Engineering a minibinder against a TrmH family RNA methyltransferase

The target is a TrmH family RNA methyltransferase from Bacteria candidate phyla, possibly a single domain of the protein.

Target sequence: MKSAVLLPDIRSGWNVGSFFRTADSLGIDQIFLSGFTPKPPHKEISKTALDADIFVPWSYFNNSIECATLLKERGYSLVAMELTDDAISLEKFTFPKNACLVMGNEITGVSKEMLELCDSVVFIPMKGGKQSMNVSIAGSLGMWEMVKSVKI

Starting binder sequence: RNLELAFLAAFLDDLKEKFEDLKELDDDDDDDDDDDDDLEDGYRNIEDAFAAIEYLFNRDFPSDDPEIREIFSEAAKVFKEAVKYYKKLKKRRR

In silico complex, binder last:
């Protein structure tokens, strides 16, 4: 059973570092960074990762779509965190084994091209209707649900 | 000791850190580092951190566990203080 996170085009190294810290805490098997996402070593990542970027395995890919395609070939089921018409509430979704959570850019979200590659789309239900949540915090909830489903 | 309690406690620690980060942004001298976007982002991070705690508390953590109740109670106190702080900060800066 494998659990991974794909971070295409994340702007903030602070958010990336937070992803590393959460992944380390939950035992996520791999982080995949792609596009213009900053990668270790990076000063903003260091401030929030607190050495987790040393402990959590990670890889970088220049092209996010090629990365996602390779992950699907390796047997990952891609689950995007994005509010779309077809998105499933995170609390109702059961992650498959070998899941990869896909997060999006802080402002623009998960690109349409990336969504077309994803096997499922989830969102976090919030009080007051539709809302934007910080990507690293939303990812933490997604990672929690993924680990709960995979590791039981 | 279970993973759920440790995970929830980590979210409380994150909420507290984000509040301290906002205070640090506010405590800097009024120079180029004090723009409204940075302060607003700091506060939104606090809101999001608390929303995540609410999500977890309402879904996966039964309210009858006293340690879980204490974590949520502390998170609510910190968030209430952060809301008051940010309102005063906005008023003081305008």

Nothing here has been tested at the bench, and all structures and effects on binding are a model's predictions.

The first mutant changes D to R at position 48 of the starting binder, which serves as the template until a mutant improves on it. Predicted affinity falls. In the template, D48 lies in the binder's second helix, rests against the target's M133, N134 and I137, and forms a hydrogen bond to the backbone of N134. With arginine, the model cannot place the binder reliably. A short carboxylate is well suited to accepting a hydrogen bond from a backbone, and a long, positive side chain probably cannot take its place.

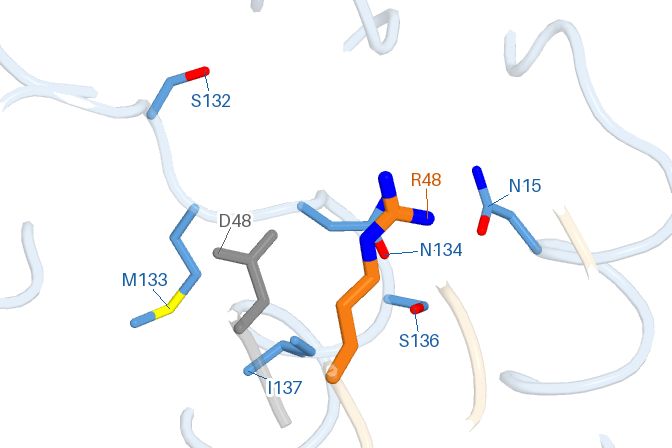
D to R at position 48 near the target's M133, N134 and I137, with the old side chain in gray, the new one in orange and target residues in blue. Throughout, dashed lines are the polar contacts of just the one model drawn; the text goes by what most predictions agree on, which may be fewer bonds.

Changing E to V at position 4 and Y to V at position 55 is expected to hurt binding. The template's E4, in the first helix, lies against the target's W144. Its Y55, in the second helix, touches the target's E91, I124 and L141 and forms hydrogen bonds to E145 and the backbone of E91. Valine has neither tyrosine's reach nor its hydroxyl, which could explain why no dependable complex emerges, although the change at position 4 may also contribute.

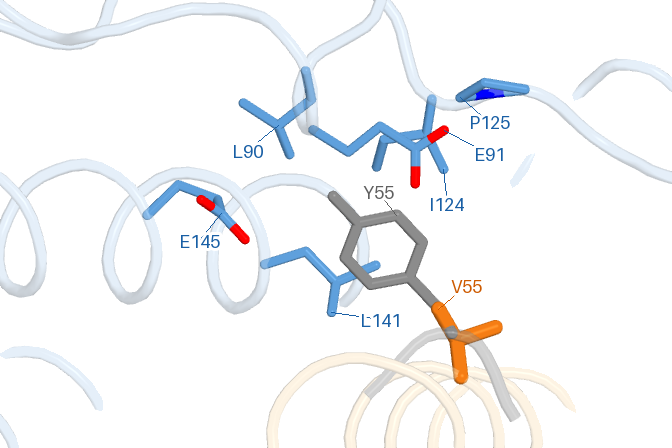
Y to V at position 55, with the target's E91, I124, L141 and E145.

A mutant with F to L at position 7 and D to E at position 60 is predicted to bind worse. In the template, F7 of the first helix sits against the target's L26 and W144. The binder's D60, in a loop, makes a hydrogen bond to W144 and a salt bridge to K148, but also lies near the like charge of E145. The mutant's position on the target is uncertain, so its contacts cannot show whether the smaller hydrophobic group or the longer acid is responsible.

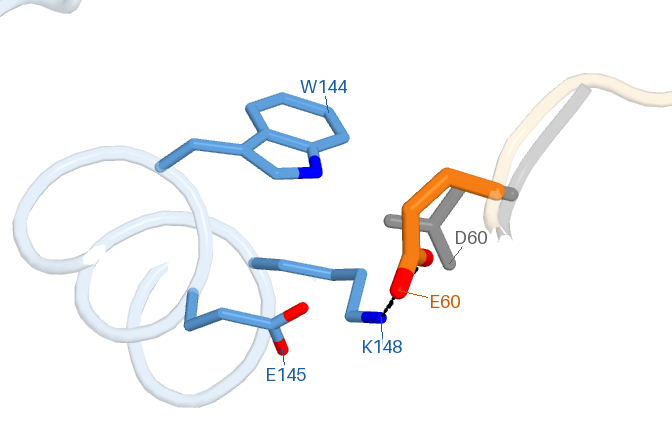
D to E at position 60, with the target's W144, E145 and K148.

When F to L at position 7 is paired instead with D to M at position 60, predicted affinity stays about level, and the template is retained. L7 keeps contact with the target's W144 but not with L26. M60 only grazes W144 and gives up aspartate's polar interactions, while the binder's R59 comes to rest against W144. Leucine at position 7 is thus tolerated in this combination, which points to E60 as the problem in the previous mutant. Relief of the repulsion from the target's E145 may offset the lost salt bridge.

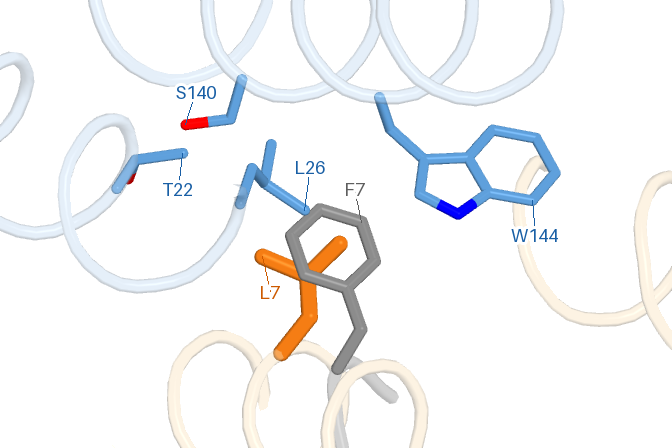
F to L at position 7, with the target's T22, L26, S140 and W144.

Replacing L with F at position 3 and A with H at position 52 lowers predicted affinity. The template's L3 touches the target's W144, and its A52, in the second helix, sits against the target's L141. Both changes add bulk where the proteins already meet, and the model finds no convincing arrangement for the pair. Crowding is plausible, but it cannot be assigned to either position from this mutant.

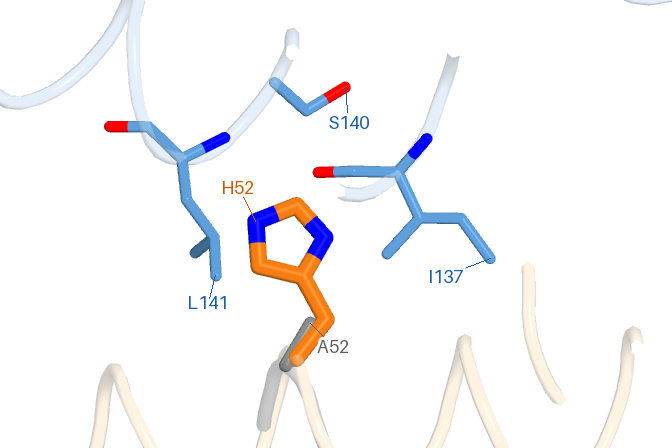
A to H at position 52, laid onto the template's pose, with the target's I137, S140 and L141.

The combination of Y to E at position 55 and R to M at position 59 is predicted to weaken binding. Like Y55, the template's R59 forms a hydrogen bond to the backbone of the target's E91. It also makes a salt bridge to E145, despite the nearby positive charge of the target's K148. The mutant, which has no well-defined binding mode, removes a positive charge and adds a negative one beside these glutamates, a likely electrostatic mismatch on top of losing the ring.

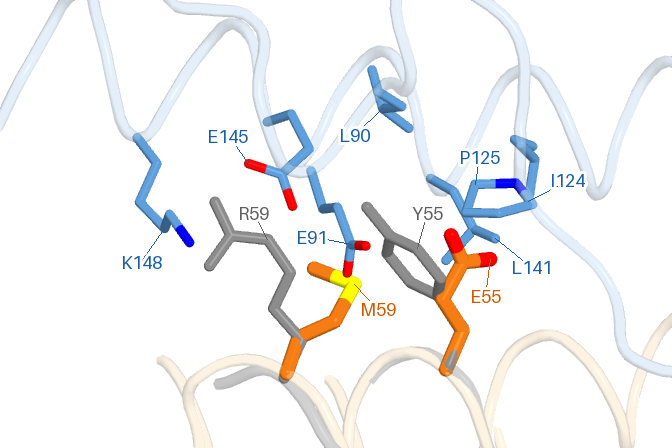
Y to E at position 55 and R to M at position 59, laid onto the template's pose, with the target's E91, L141, E145 and K148.

With Y to Q at position 55 as the only change, predicted affinity drops, and the model is unsure where the binder sits. Glutamine can form hydrogen bonds, but it is shorter than tyrosine and offers no broad, flat face to the target's I124 and L141. Polarity alone appears insufficient here. The position probably needs a ring that both fills the space and holds a polar group in place.

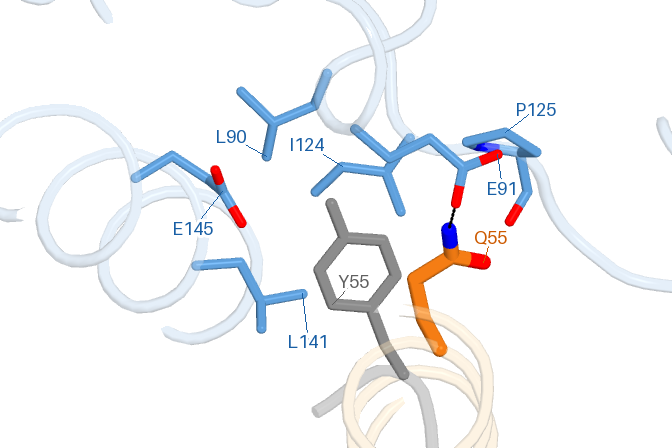
Y to Q at position 55, with the target's E91, I124, L141 and E145.

The single change of A to Q at position 52 is expected to hurt. Alanine's methyl group meets the target's L141 in the template, whereas the glutamine mutant cannot be docked with any certainty. A likely reason is that the helix approaches the target too closely here to leave room for a longer side chain.

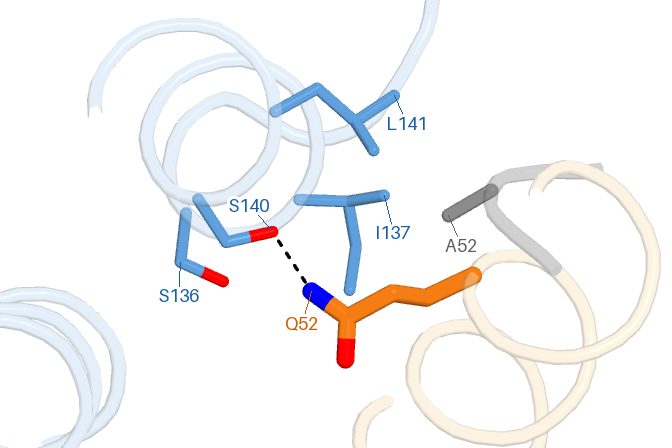
A to Q at position 52, with the target's I137, S140 and L141.

Changing D to S at position 48 and Y to A at position 55 gives a binder that is predicted to bind worse and lacks a reliable placement. Serine is shorter than aspartate and may not reach the backbone of the target's N134, while alanine removes the ring and hydroxyl that engage the target's E91, L141 and E145. Since position 55 is sensitive by itself, this mutant says little about serine alone.

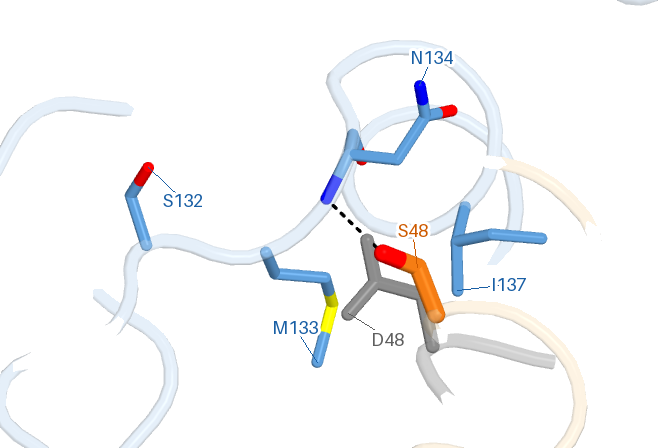
D to S at position 48, with the target's S132, M133, N134 and I137.

Predicted affinity also falls with D to F at position 48, and no trustworthy complex is obtained. The target's M133 and I137 might seem good partners for an aromatic ring, but phenylalanine cannot make aspartate's hydrogen bond to the N134 backbone. Together with the arginine mutant, this suggests that the site favors a compact hydrogen-bond acceptor over bulk, whether charged or hydrophobic.

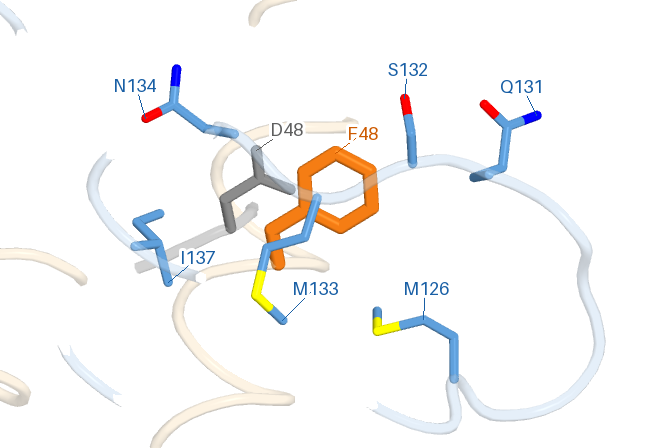
D to F at position 48, with the target's M126, M133, N134 and I137.

A mutant with E to Q at position 17 and A to M at position 51 is predicted to bind about as well as the template, which stays in place. E17, in the first helix, forms a salt bridge with the target's R21, whereas Q17 makes no lasting contact. In the second helix, A51 just brushes the target's M133, and M51 reaches M126 and K130 equally lightly. Either both changes matter little or their effects cancel.

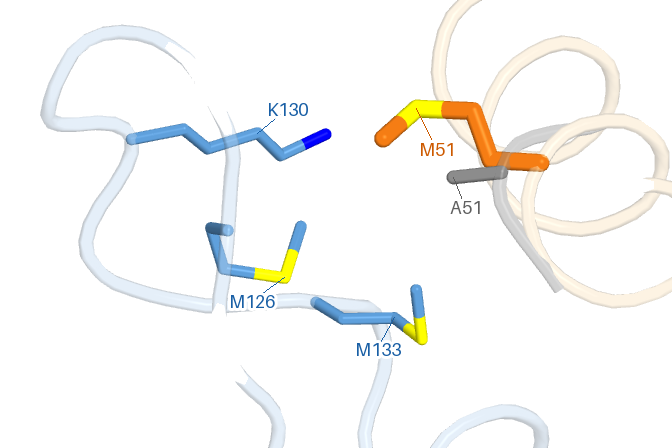
A to M at position 51, with the target's M126, K130 and M133.

Introducing E to W at position 4 and A to L at position 52 is expected to hurt binding. These hydrophobic residues replace ones that touch the target's W144 and L141, respectively, yet the model cannot settle on a complex. Leucine would suit L141 chemically, so the result is consistent with a size limit at position 52, though the large tryptophan could also be at fault.

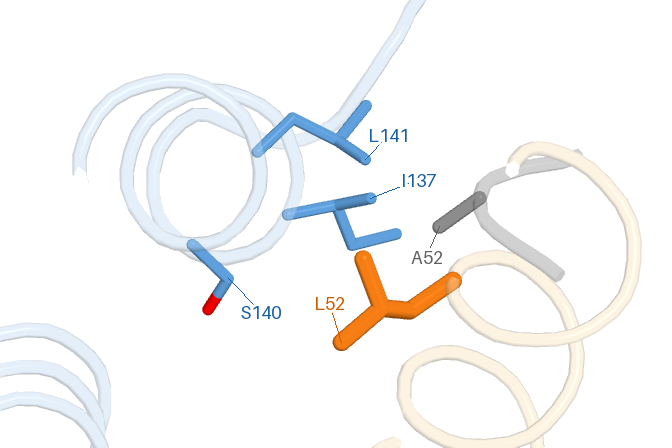
A to L at position 52, with the target's I137, S140 and L141.

For A to H at position 52 together with R to S at position 59, predicted affinity falls and the binding geometry is unresolved. Histidine again puts a ring where a methyl group meets the target's L141. Serine has neither the length nor the charge to reproduce arginine's interactions with the target's E91 and E145. Either change could account for the result.

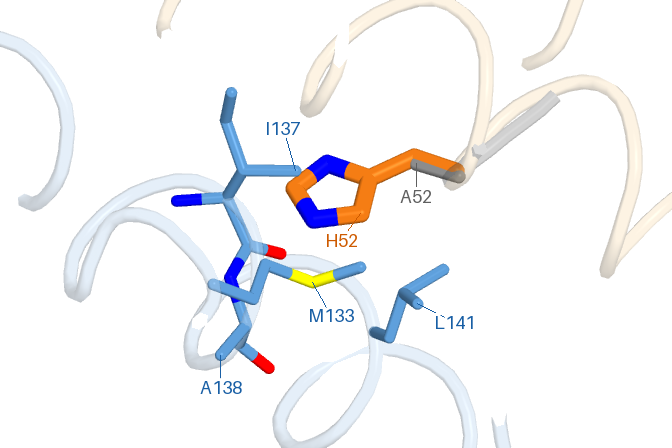
A to H at position 52, laid onto the template's pose, with the target's M133, I137, A138 and L141.

Changing F to L at position 11 and N to D at position 45 is expected to help, and this mutant becomes the template. In the first helix, F11 lies against the target's S140 and L141, whereas L11 only skims S140. Meanwhile, the binder's F7 gains contact with the target's S140, and its K18 with I137. In the second helix, D45 preserves asparagine's hydrogen bond to the target's N134 and also nestles against that residue. The smaller leucine may let the first helix settle differently, or aspartate may fit N134 better, but their contributions cannot be separated.

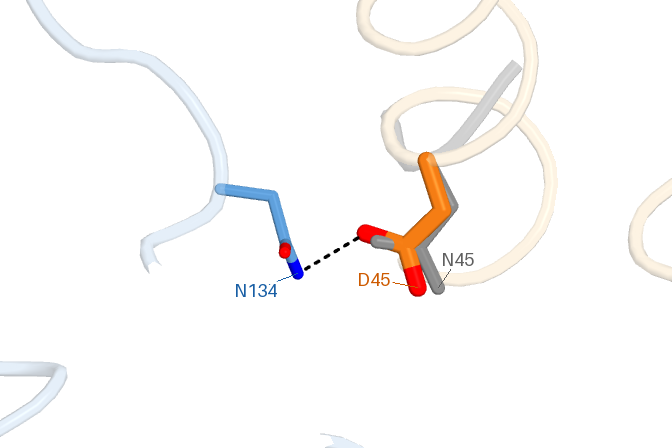
N to D at position 45, with the target's N134.

On this template, R to M at position 44 leaves predicted affinity essentially unchanged and is not carried forward. R44, in the second helix, lies close to the target's positively charged K130. Methionine removes this repulsion but hardly touches the lysine, and the salt bridge from the binder's E17 to the target's R21 disappears. Any benefit may be too small to matter or be offset by that loss.

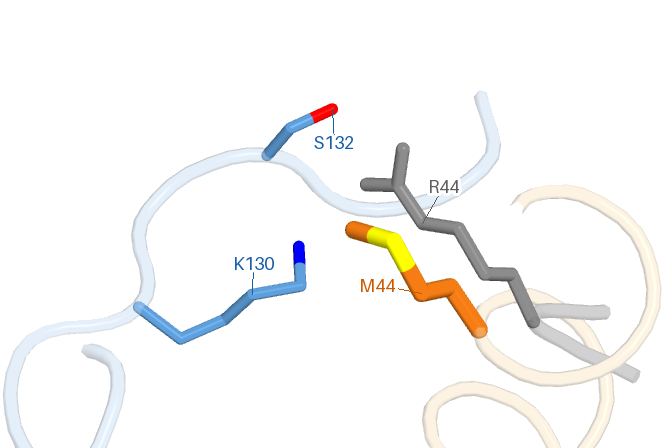
R to M at position 44, with the target's K130 and S132.

With L to V at position 56, predicted affinity rises sharply, and the mutant becomes the template. L56, in the second helix, contacts the target's L141 and W144, whereas V56 contacts only W144. The neighboring binder residue Y55 gains contact with the target's L90 and recovers the contact and backbone hydrogen bond with E91 seen in the starting design. The binder's R59 loses a salt bridge that it makes to E91 in the preceding template, and its D60 loses both the hydrogen bond to W144 and the unfavorable proximity to E145. The shorter side chain probably allows the helix to seat better, so trimming one residue can improve the fit of its neighbors.

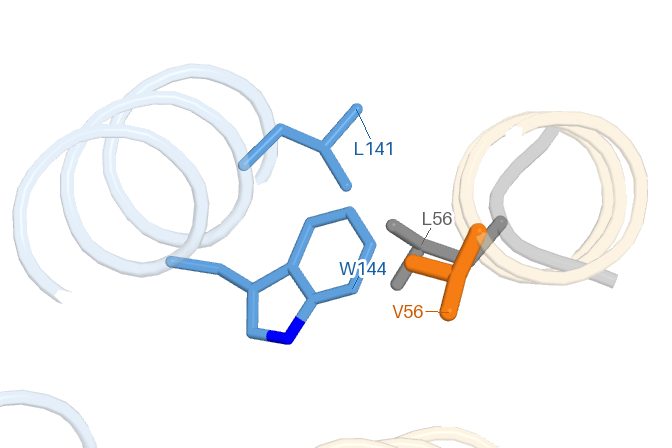
L to V at position 56, with the target's L141 and W144.

A mutant with R to M at position 1 and A to L at position 10 is predicted to bind better, and both changes are kept. Position 1 has no persistent target contact with either residue. A10, in the first helix, also has none, but L10 reaches the target's T22. This added contact is the more evident explanation, although an indirect effect of the methionine cannot be excluded.

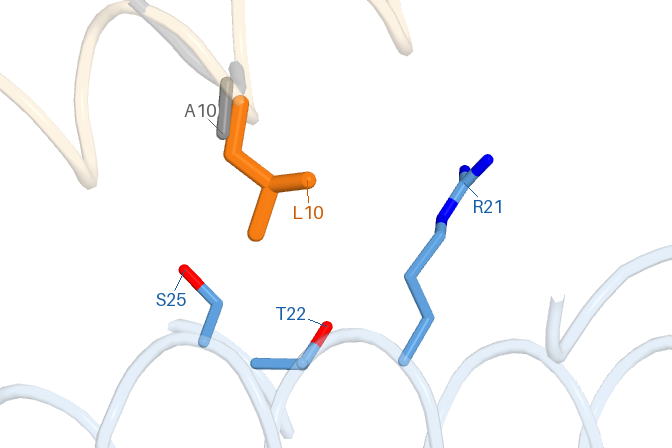
A to L at position 10, with the target's R21, T22 and S25.

This last mutant is the best design overall. It carries M1, L10, L11, D45 and V56, has a confidently modelled interface, and is predicted to bind far better than the starting binder.

Final binder sequence: MNLELAFLALLLDDLKEKFEDLKELDDDDDDDDDDDDDLEDGYRDIEDAFAAIEYVFNRDFPSDDPEIREIFSEAAKVFKEAVKYYKKLKKRRR

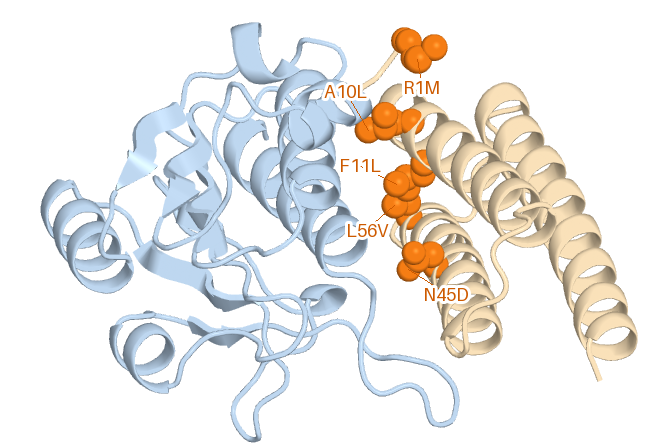
The final complex, with the target in pale blue, the binder in pale orange and the side chains that differ from the start as orange spheres.

Against this target, the predictions favor a closely fitted hydrophobic surface over its L141 and W144, flanked by precise polar contacts. The binder's second helix carries much of this. It does best with tyrosine at position 55, spanning the target's L90, E91, L141, W144 and E145, and with small residues on either side: alanine at 52 and valine at 56. Aspartate at 48 engages the target's N134 backbone, and in the best design also K130, supported by aspartate at 45. Arginine at 59 complements the target's E91 and E145, though it is never changed alone. In the first helix, phenylalanine at 7 covers the target's L26, S140, L141 and W144, and leucines at 10 and 11 each belong to a favorable pair of changes. The binder's salt bridges from positions 17 and 60 appear less important.

The predictions argue against enlarging position 52, putting a bulky residue at 48, replacing the tyrosine at 55 with a smaller side chain and, less certainly, lengthening the acid at 60. They favor adding bulk only where a gap remains, as at position 10, and trimming it where the helix may be held away from the target, as at position 56.